The starting design was a 118-residue nanobody that sat against the helices of a hemerythrin-like domain-containing protein from Clostridium. No binder described here was made or assayed; all structures and binding effects were computed.

Target sequence: MKIDNLLRQHREIYKDLDKIKKLISNSDFENYYTEFSRDLSLLSGKLQIHLNTEDKFLYPALLKKEDLKEKTQKYIIEIKNLFNDFTEYKNKFNTKSKLMNYDETFIKKETIYMIKQIESRMIKEEGDIYELC

Starting nanobody: QWQLVESGGGLVQAGGSLRLSCTASGFTGDIFMMGWYRQTAGNEREWVAFIFDGSLTEYADSVKGRFTISRDNAKNTVYLQMNSLKPEDTAVYYCATRLRYTPDDMSWGQGTPVTVSS

Backbone model:
């Protein structure tokens, strides 16, 4: 299995996460709602492509290794739950019209939480899961 | 040029504690992740814990609840507090670090041996 493609996808996702972090750090964040919702939708697409790549190539290979089966099943459940949480988060904020329904502090807090969860998982993949191949 | 210097390893009885430290020097860029791996003779390195983005942490299942990773940003030093040590924690512990956009380019320390006697 070619881990290099998965790591390249991680690099691009980290860049998108940093763009979003920069937008929410502005004191005038409301002026960036259209850009924020667009960047969130682009991130969502990249996350879906990345998960599809892992589902098709990474996890089937790991599940064939009997001593890794239980650990791999746990990792699959964890990432599916994270993606569901991200999808709920994204659907609250993926248009300017929706963003206007929420307090700005709430949007920033939810965004910081989701970014931390995504980065935590990606680092776990790099440090542990991808090394199992 | 990055340099990673580990310390704090040694011999301890089961149930005891050790605190490892790792200082990154000679670097002025954004260190995204610092972490710990361990290796027993004849085996590949095993991930133990990492700290990233200054404060967020993740742990291997085998050490959750017993080990705590932390960072002193002013000193560019990461710590691994190892409590309730077991003989199976015996290994050479390696500090590792990398920048944000190079997940395939890790830097490693020299290793510090930890022995947990029964």
């Amino acid at each position: 299995m070619k881990i290099d493609n998965l790591l390249r996808q991680h690099r691009e996702i980290y860049k998108d996460l940093d763009k979003i972090k920069k937008l929410i750090s502005n004191s005038d964040f409301e002026n960036y709602y259209t850009e924020f919702s667009r960047d969130l939708s682009l991130l969502s697409g990249k996350l879906q492509i990345h998960l599809n790549t892992e589902d098709k190539f990474l996890y089937p290979a790991l599940l064939k290794k009997e001593d890794l089966k239980e650990k791999t099943q746990k990792y699959i459940i964890e990432i599916k739950n994270l993606f569901n949480d991200f999808t709920e988060y994204k659907n609250k904020f993926n248009t300017k019209s929706k963003l206007m329904n929420y307090d700005e502090t709430f949007i920033k807090k939810e965004t910081i939480y989701m970014i931390k969860q995504i980065e935590s998982r990606m680092i776990k993949e790099e440090g542990d899961i991808y090394e199992l191949c | 040029q990055w340099q990673l210097v580990e310390s704090g390893g040694g011999l301890v009885q089961a149930g005891g504690s050790l605190r490892l430290s790792c200082t990154a020097s000679g670097f002025t860029g954004d260190i995204f992740m610092m972490g710990w791996y361990r290796q027993t003779a004849g085996n590949e390195r095993e991930w133990v814990a990492f700290i990233f983005d200054g404060s967020l942490t993740e742990y291997a299942d085998s050490v959750k609840g017993r080990f705590t990773i932390s960072r002193d940003n002013a000193k560019n030093t990461v710590y691994l507090q190892m409590n309730s040590l077991k003989p199976e924690d015996t290994a050479v512990y390696y500090c590792a670090t990398r920048l944000r956009y190079t997940p395939d380019d890790m830097s490693w320390g020299q290793g510090t041996p930890v022995t947990v006697s029964s």

Numbering ran sequentially along each chain, not by an antibody scheme. The binder's Phe32 in CDR1 and Phe50 and Phe52 in CDR2 gathered around target Ile123, while framework Trp47 lay on target Lys124, Gly127 and Asp128. CDR3 reached across the target helix running from Leu7 to Lys21, and several salt bridges accompanied these packing contacts.

The first mutant, Y101A in CDR3, was predicted to bind far worse than the start. Tyr101 had rested on target Tyr14, Lys15 and Asp18 and hydrogen-bonded to Asp18. With alanine there, the binder could not be placed reliably on the target. A methyl group presumably could replace neither the broad ring nor its hydroxyl, and the start remained the current lead.

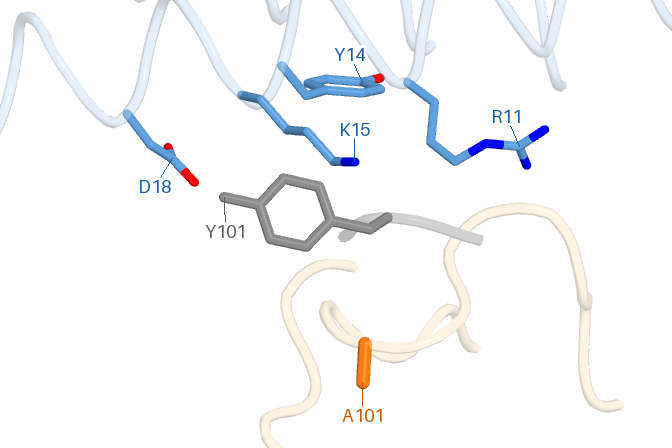
Y101A laid onto the earlier design's pose, with the old side chain gray, the new one orange and target Arg11, Tyr14, Lys15 and Asp18 blue. In every panel, a dashed line is a polar contact in that particular model; the text follows the consensus of the predictions, so the two can differ.

L56N in CDR2 came out ahead in the predictions and became the current lead. Asparagine lay against target Lys116, as leucine had. Elsewhere, binder Met33, Phe50 and Phe52 gained packing on target Ile123, Ser120 and Lys116 respectively, while binder Glu58 lost its hydrogen bond to Ser120. A neutral amide may have suited the polar surroundings of the lysine better than a hydrocarbon did.

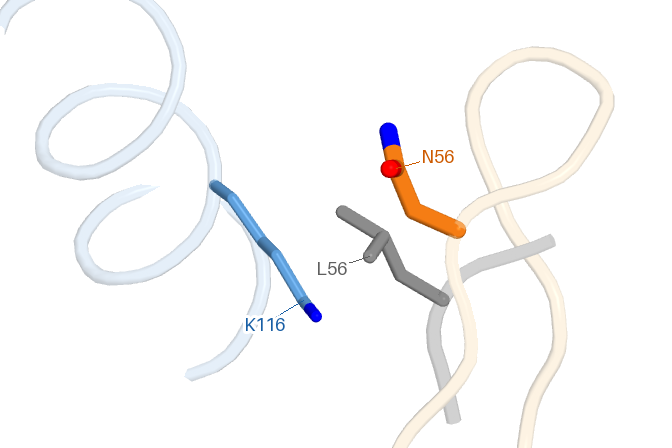
L56N beside target Lys116.

For F52I in CDR2 with D105R in CDR3, computed affinity was higher than the current lead's, and both mutations were carried forward. Ile52 kept the packing on target Glu119, Ser120 and Ile123 but no longer reached Lys116. Asp105 had made no lasting contact, whereas Arg105 formed a salt bridge with target Asp4 and leaned on Leu7. Binder Arg98 and Met106 also settled onto target Ile123, although Arg98 lost its hydrogen bond to target Tyr14. Neither mutation could be credited alone.

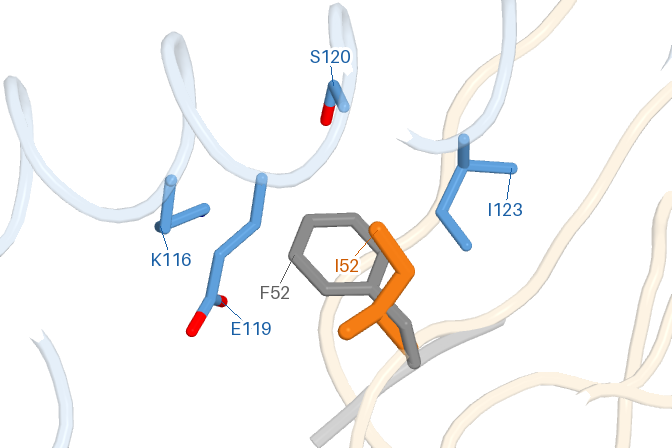
F52I with target Lys116, Glu119, Ser120 and Ile123.

Compared with the current lead, the mutant carrying M33Y in CDR1 and L99P in CDR3 showed a large loss of predicted affinity. Met33 had touched target Ile123, Leu99 had no steady partner, and the mutant gave no trustworthy pose. A rigid ring might have crowded the interface, or proline might have distorted the loop, but the two effects could not be separated.

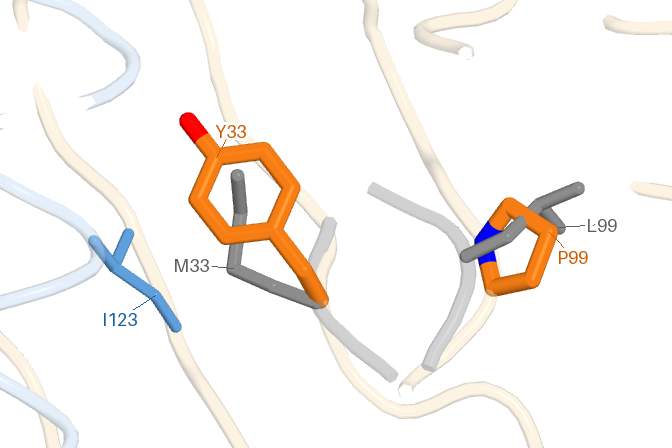
M33Y and L99P, shown with target Ile123.

R100N in CDR3 was expected to leave the binder far less able to bind. Arg100 had formed a salt bridge with target Asp18, despite lying near the positive Lys21. The shorter, uncharged asparagine held no stable contact, and the bridge from binder Arg105 to target Asp4 also disappeared. The attraction to Asp18 apparently outweighed any repulsion from Lys21, and arginine stayed.

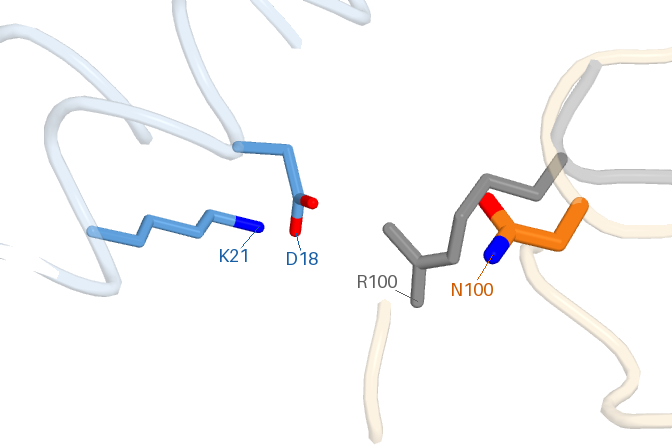
R100N with target Asp18 and Lys21.

With F32M in CDR1 and F50P in CDR2, the binder was predicted to bind worse than the current lead. Met32 retained target Tyr14 and Ile123 but lost Glu119. Pro50 touched only Ile123, where the phenylalanine had also covered target Ser120 and Lys124. Removing both rings probably thinned the central packing, and proline may also have strained the strand. Neither mutation was kept.

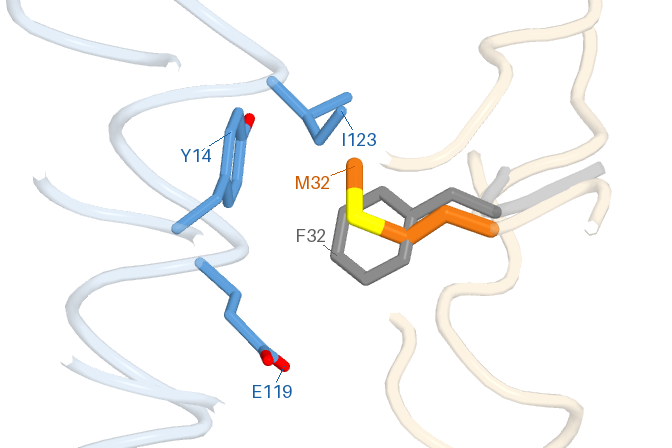
F32M with target Tyr14, Glu119 and Ile123.

D53G in CDR2 fell far behind the current lead in the calculations. Asp53 had paired with target Lys21 while sitting near the negative Glu119, and glycine engaged neither. Binder Glu58 also lost its hydrogen bond to target Ser120, and binder Arg105 its bridge to target Asp4. Losing the Lys21 salt bridge was the likeliest cause, perhaps compounded by a more flexible loop.

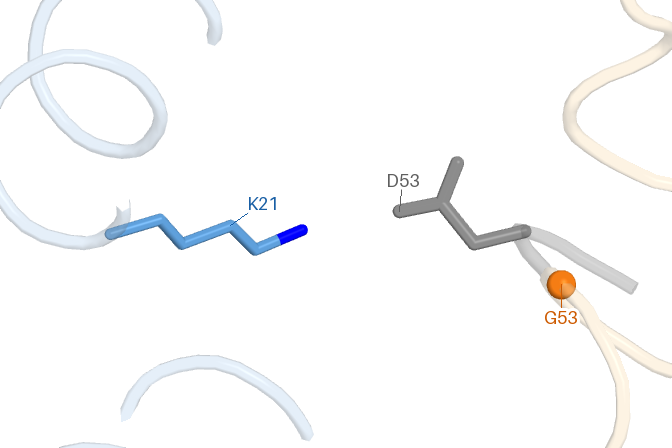
D53G beside target Lys21.

For M106L in CDR3, modelled affinity was about the same, and the current lead was unchanged. Methionine had lain across target Ile123, Glu126 and Gly127, whereas leucine reached only Glu126. New hydrogen bonds joined binder Tyr37 to the backbone of target Ile123, and the backbone of binder Arg45 to target Lys71. These may have offset the smaller footprint.

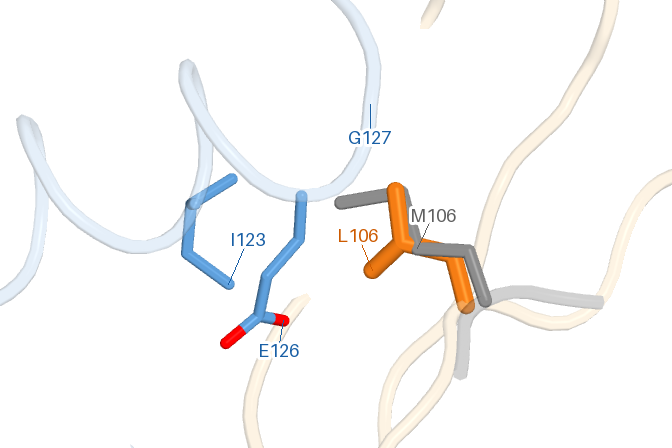
M106L with target Ile123, Glu126 and Gly127.

Relative to the current lead, F32H with R105D showed a large drop in predicted affinity. His32 still lay on target Tyr14 and added a hydrogen bond to it, but gave up Glu119 and Ile123. Asp105 replaced the salt bridge to target Asp4 with a pairing of like charges. The whole binder shifted, and its Asp53 lost the bridge to target Lys21. Either a polar ring in the hydrophobic cluster or the new repulsion could have contributed.

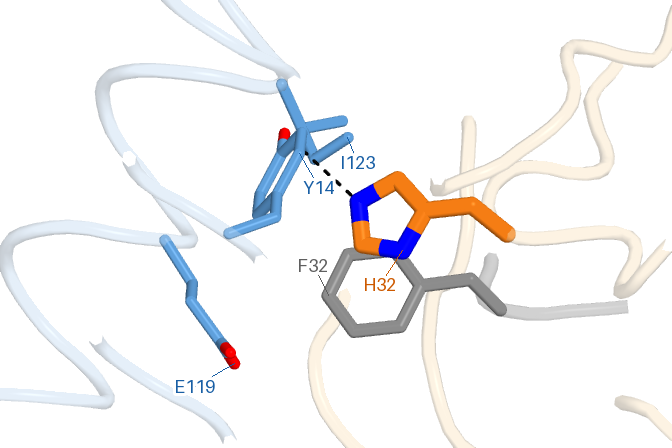
F32H with target Tyr14, Glu119 and Ile123.

N56D in CDR2 with D104Y in CDR3 was expected to leave the binder less able to bind, and the pair was dropped. Asp56 lost the contact with target Lys116 and put a negative charge near target Glu119. Tyr104 stayed on target Leu7 but gave up the aspartate's packing and salt bridge with Arg11. Both mutations plausibly worsened the charge match, although their separate shares were unknown.

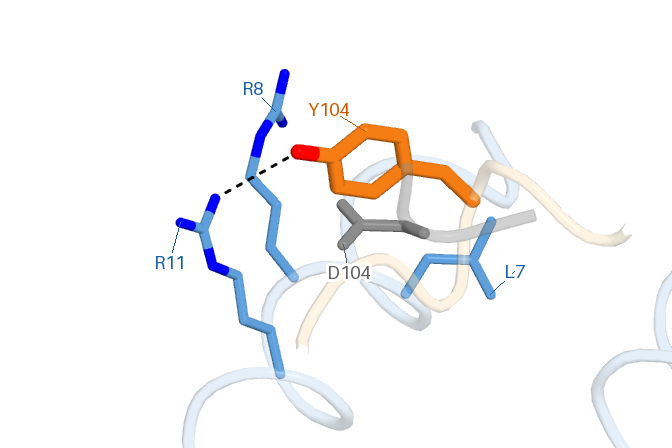
D104Y with target Leu7, Arg8 and Arg11.

With M33K and N56Y, the binder was predicted to bind far worse. In the current lead, Met33 touched target Ile123 and Asn56 touched target Lys116. The mutant had no dependable pose, so its contacts offered no explanation. A charge beside the hydrophobic isoleucine might have been costly, as might a bulky ring at position 56.

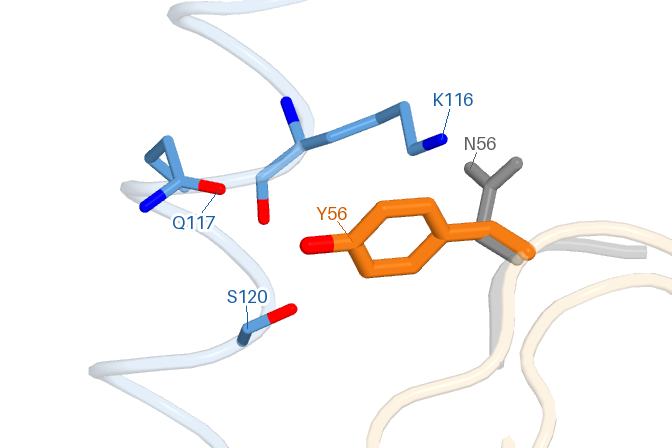
N56Y laid onto the earlier design's pose, with target Lys116, Gln117 and Ser120.

The reversion N56L came out behind the current lead in computed binding. Both side chains rested on target Lys116, and no change in contacts accounted for the difference. The result did agree with the earlier L56N mutant, so asparagine was preferred over leucine in both backgrounds.

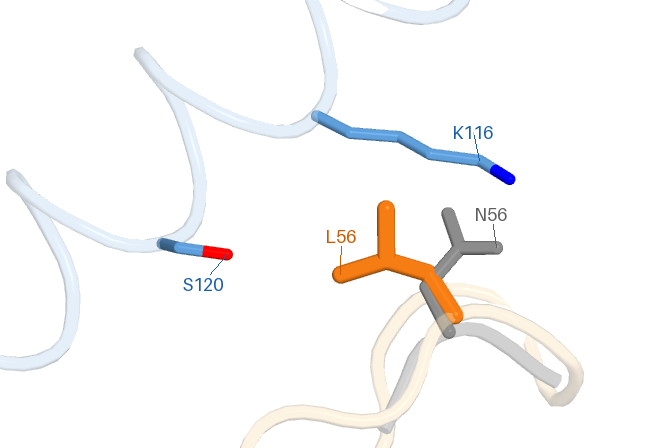
N56L with target Lys116 and Ser120.

For M33V with Y101W, predicted affinity was lower than the current lead's. Val33 still touched target Ile123. Trp101 covered target Tyr14, Lys15 and Asp18 but lacked the tyrosine's hydrogen bond to Asp18, and binder Phe32 and Arg98 both came away from Ile123. The missing hydroxyl, looser packing around the shorter valine, or both could have been responsible.

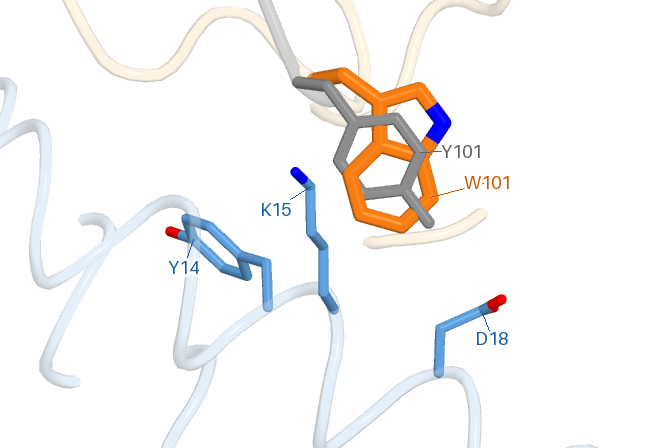
Y101W with target Tyr14, Lys15 and Asp18.

Against the current lead, M106N showed a large loss of modelled affinity. Asparagine kept none of methionine's contacts with target Ile123, Glu126 and Gly127, and binder Glu58 lost its hydrogen bond to target Ser120. Since the similarly sized leucine had been tolerated, this position appeared to need a nonpolar side chain more than methionine itself.

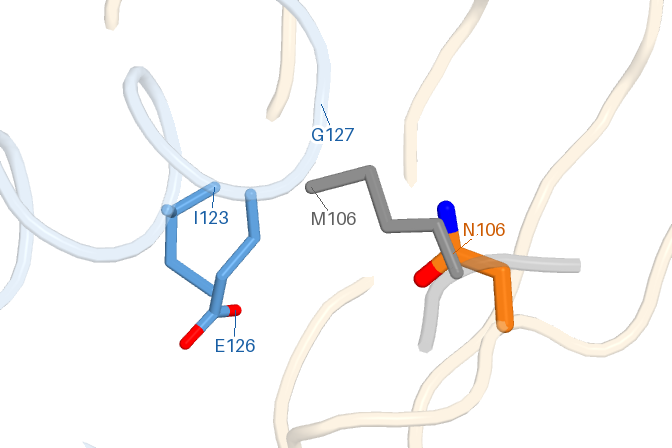
M106N with target Ile123, Glu126 and Gly127.

T57I in CDR2 with R105G in CDR3 was expected to leave the binder better able to bind, and this mutant became the current lead. Neither threonine nor isoleucine at 57 held a steady target contact. Gly105 gave up the bridge to target Asp4 and only grazed Leu7 and Glu126. Binder Tyr101 gained packing on target Asp18, but binder Asp104 lost its bridge to target Arg11. These contacts did not readily explain the gain. Glycine may have let CDR3 settle more comfortably, but neither mutation was tried alone.

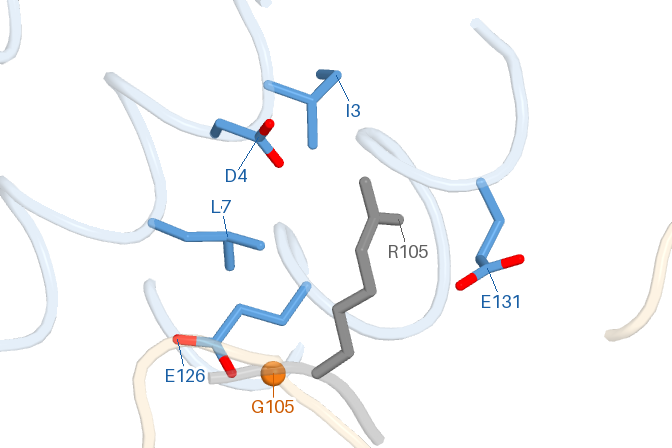
R105G with target Ile3, Asp4, Leu7, Glu126 and Glu131.

That mutant was the best overall, with far better predicted binding than the start and a confidently modelled interface. It differed from the start by F52I, L56N, T57I and D105G.

Final nanobody: QWQLVESGGGLVQAGGSLRLSCTASGFTGDIFMMGWYRQTAGNEREWVAFIIDGSNIEYADSVKGRFTISRDNAKNTVYLQMNSLKPEDTAVYYCATRLRYTPDGMSWGQGTPVTVSS

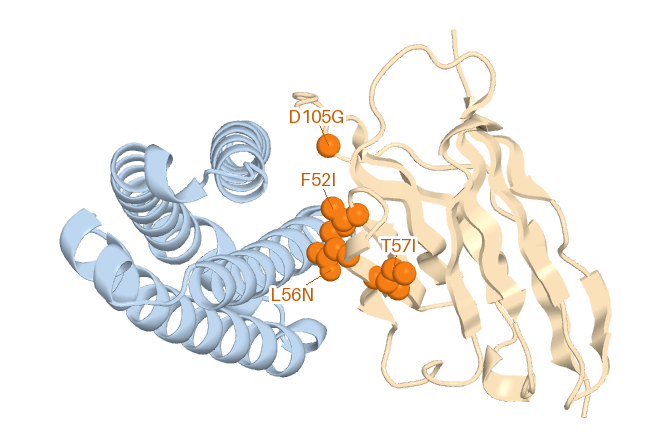
The whole final complex, with the target pale blue, the binder pale orange and the side chains that differ from the start as orange spheres.

Taken together, the predictions favored a hydrophobic cluster around target Ile123, built from aromatic rings at binder positions 32 and 50 and the nonpolar Met33 and Ile52. Nearby, position 106 called for methionine or leucine against target Glu126. On the other target helix, they favored a tyrosine at binder position 101 to cover Tyr14 and Lys15 and hydrogen-bond to Asp18, a long positive side chain at 100 for Asp18, and a carboxylate at 53 for Lys21. A neutral amide did best at 56, where the final model showed hydrogen bonds to target Ser120 and the backbone of Lys116. Binder Glu58 and Arg98 bridged to target Lys124 and Glu126 in that model but were never varied, and the best design did without a bridge to target Asp4.

The predictions most clearly disfavored cutting back the side chains at binder positions 53, 100 and 101, or making 106 polar. On the weaker evidence of paired mutations, they also disfavored aspartate at 56 or 105 near the target's acidic residues, a charged or bulky residue at 33, a polar ring at 32, and proline at 50 or 99.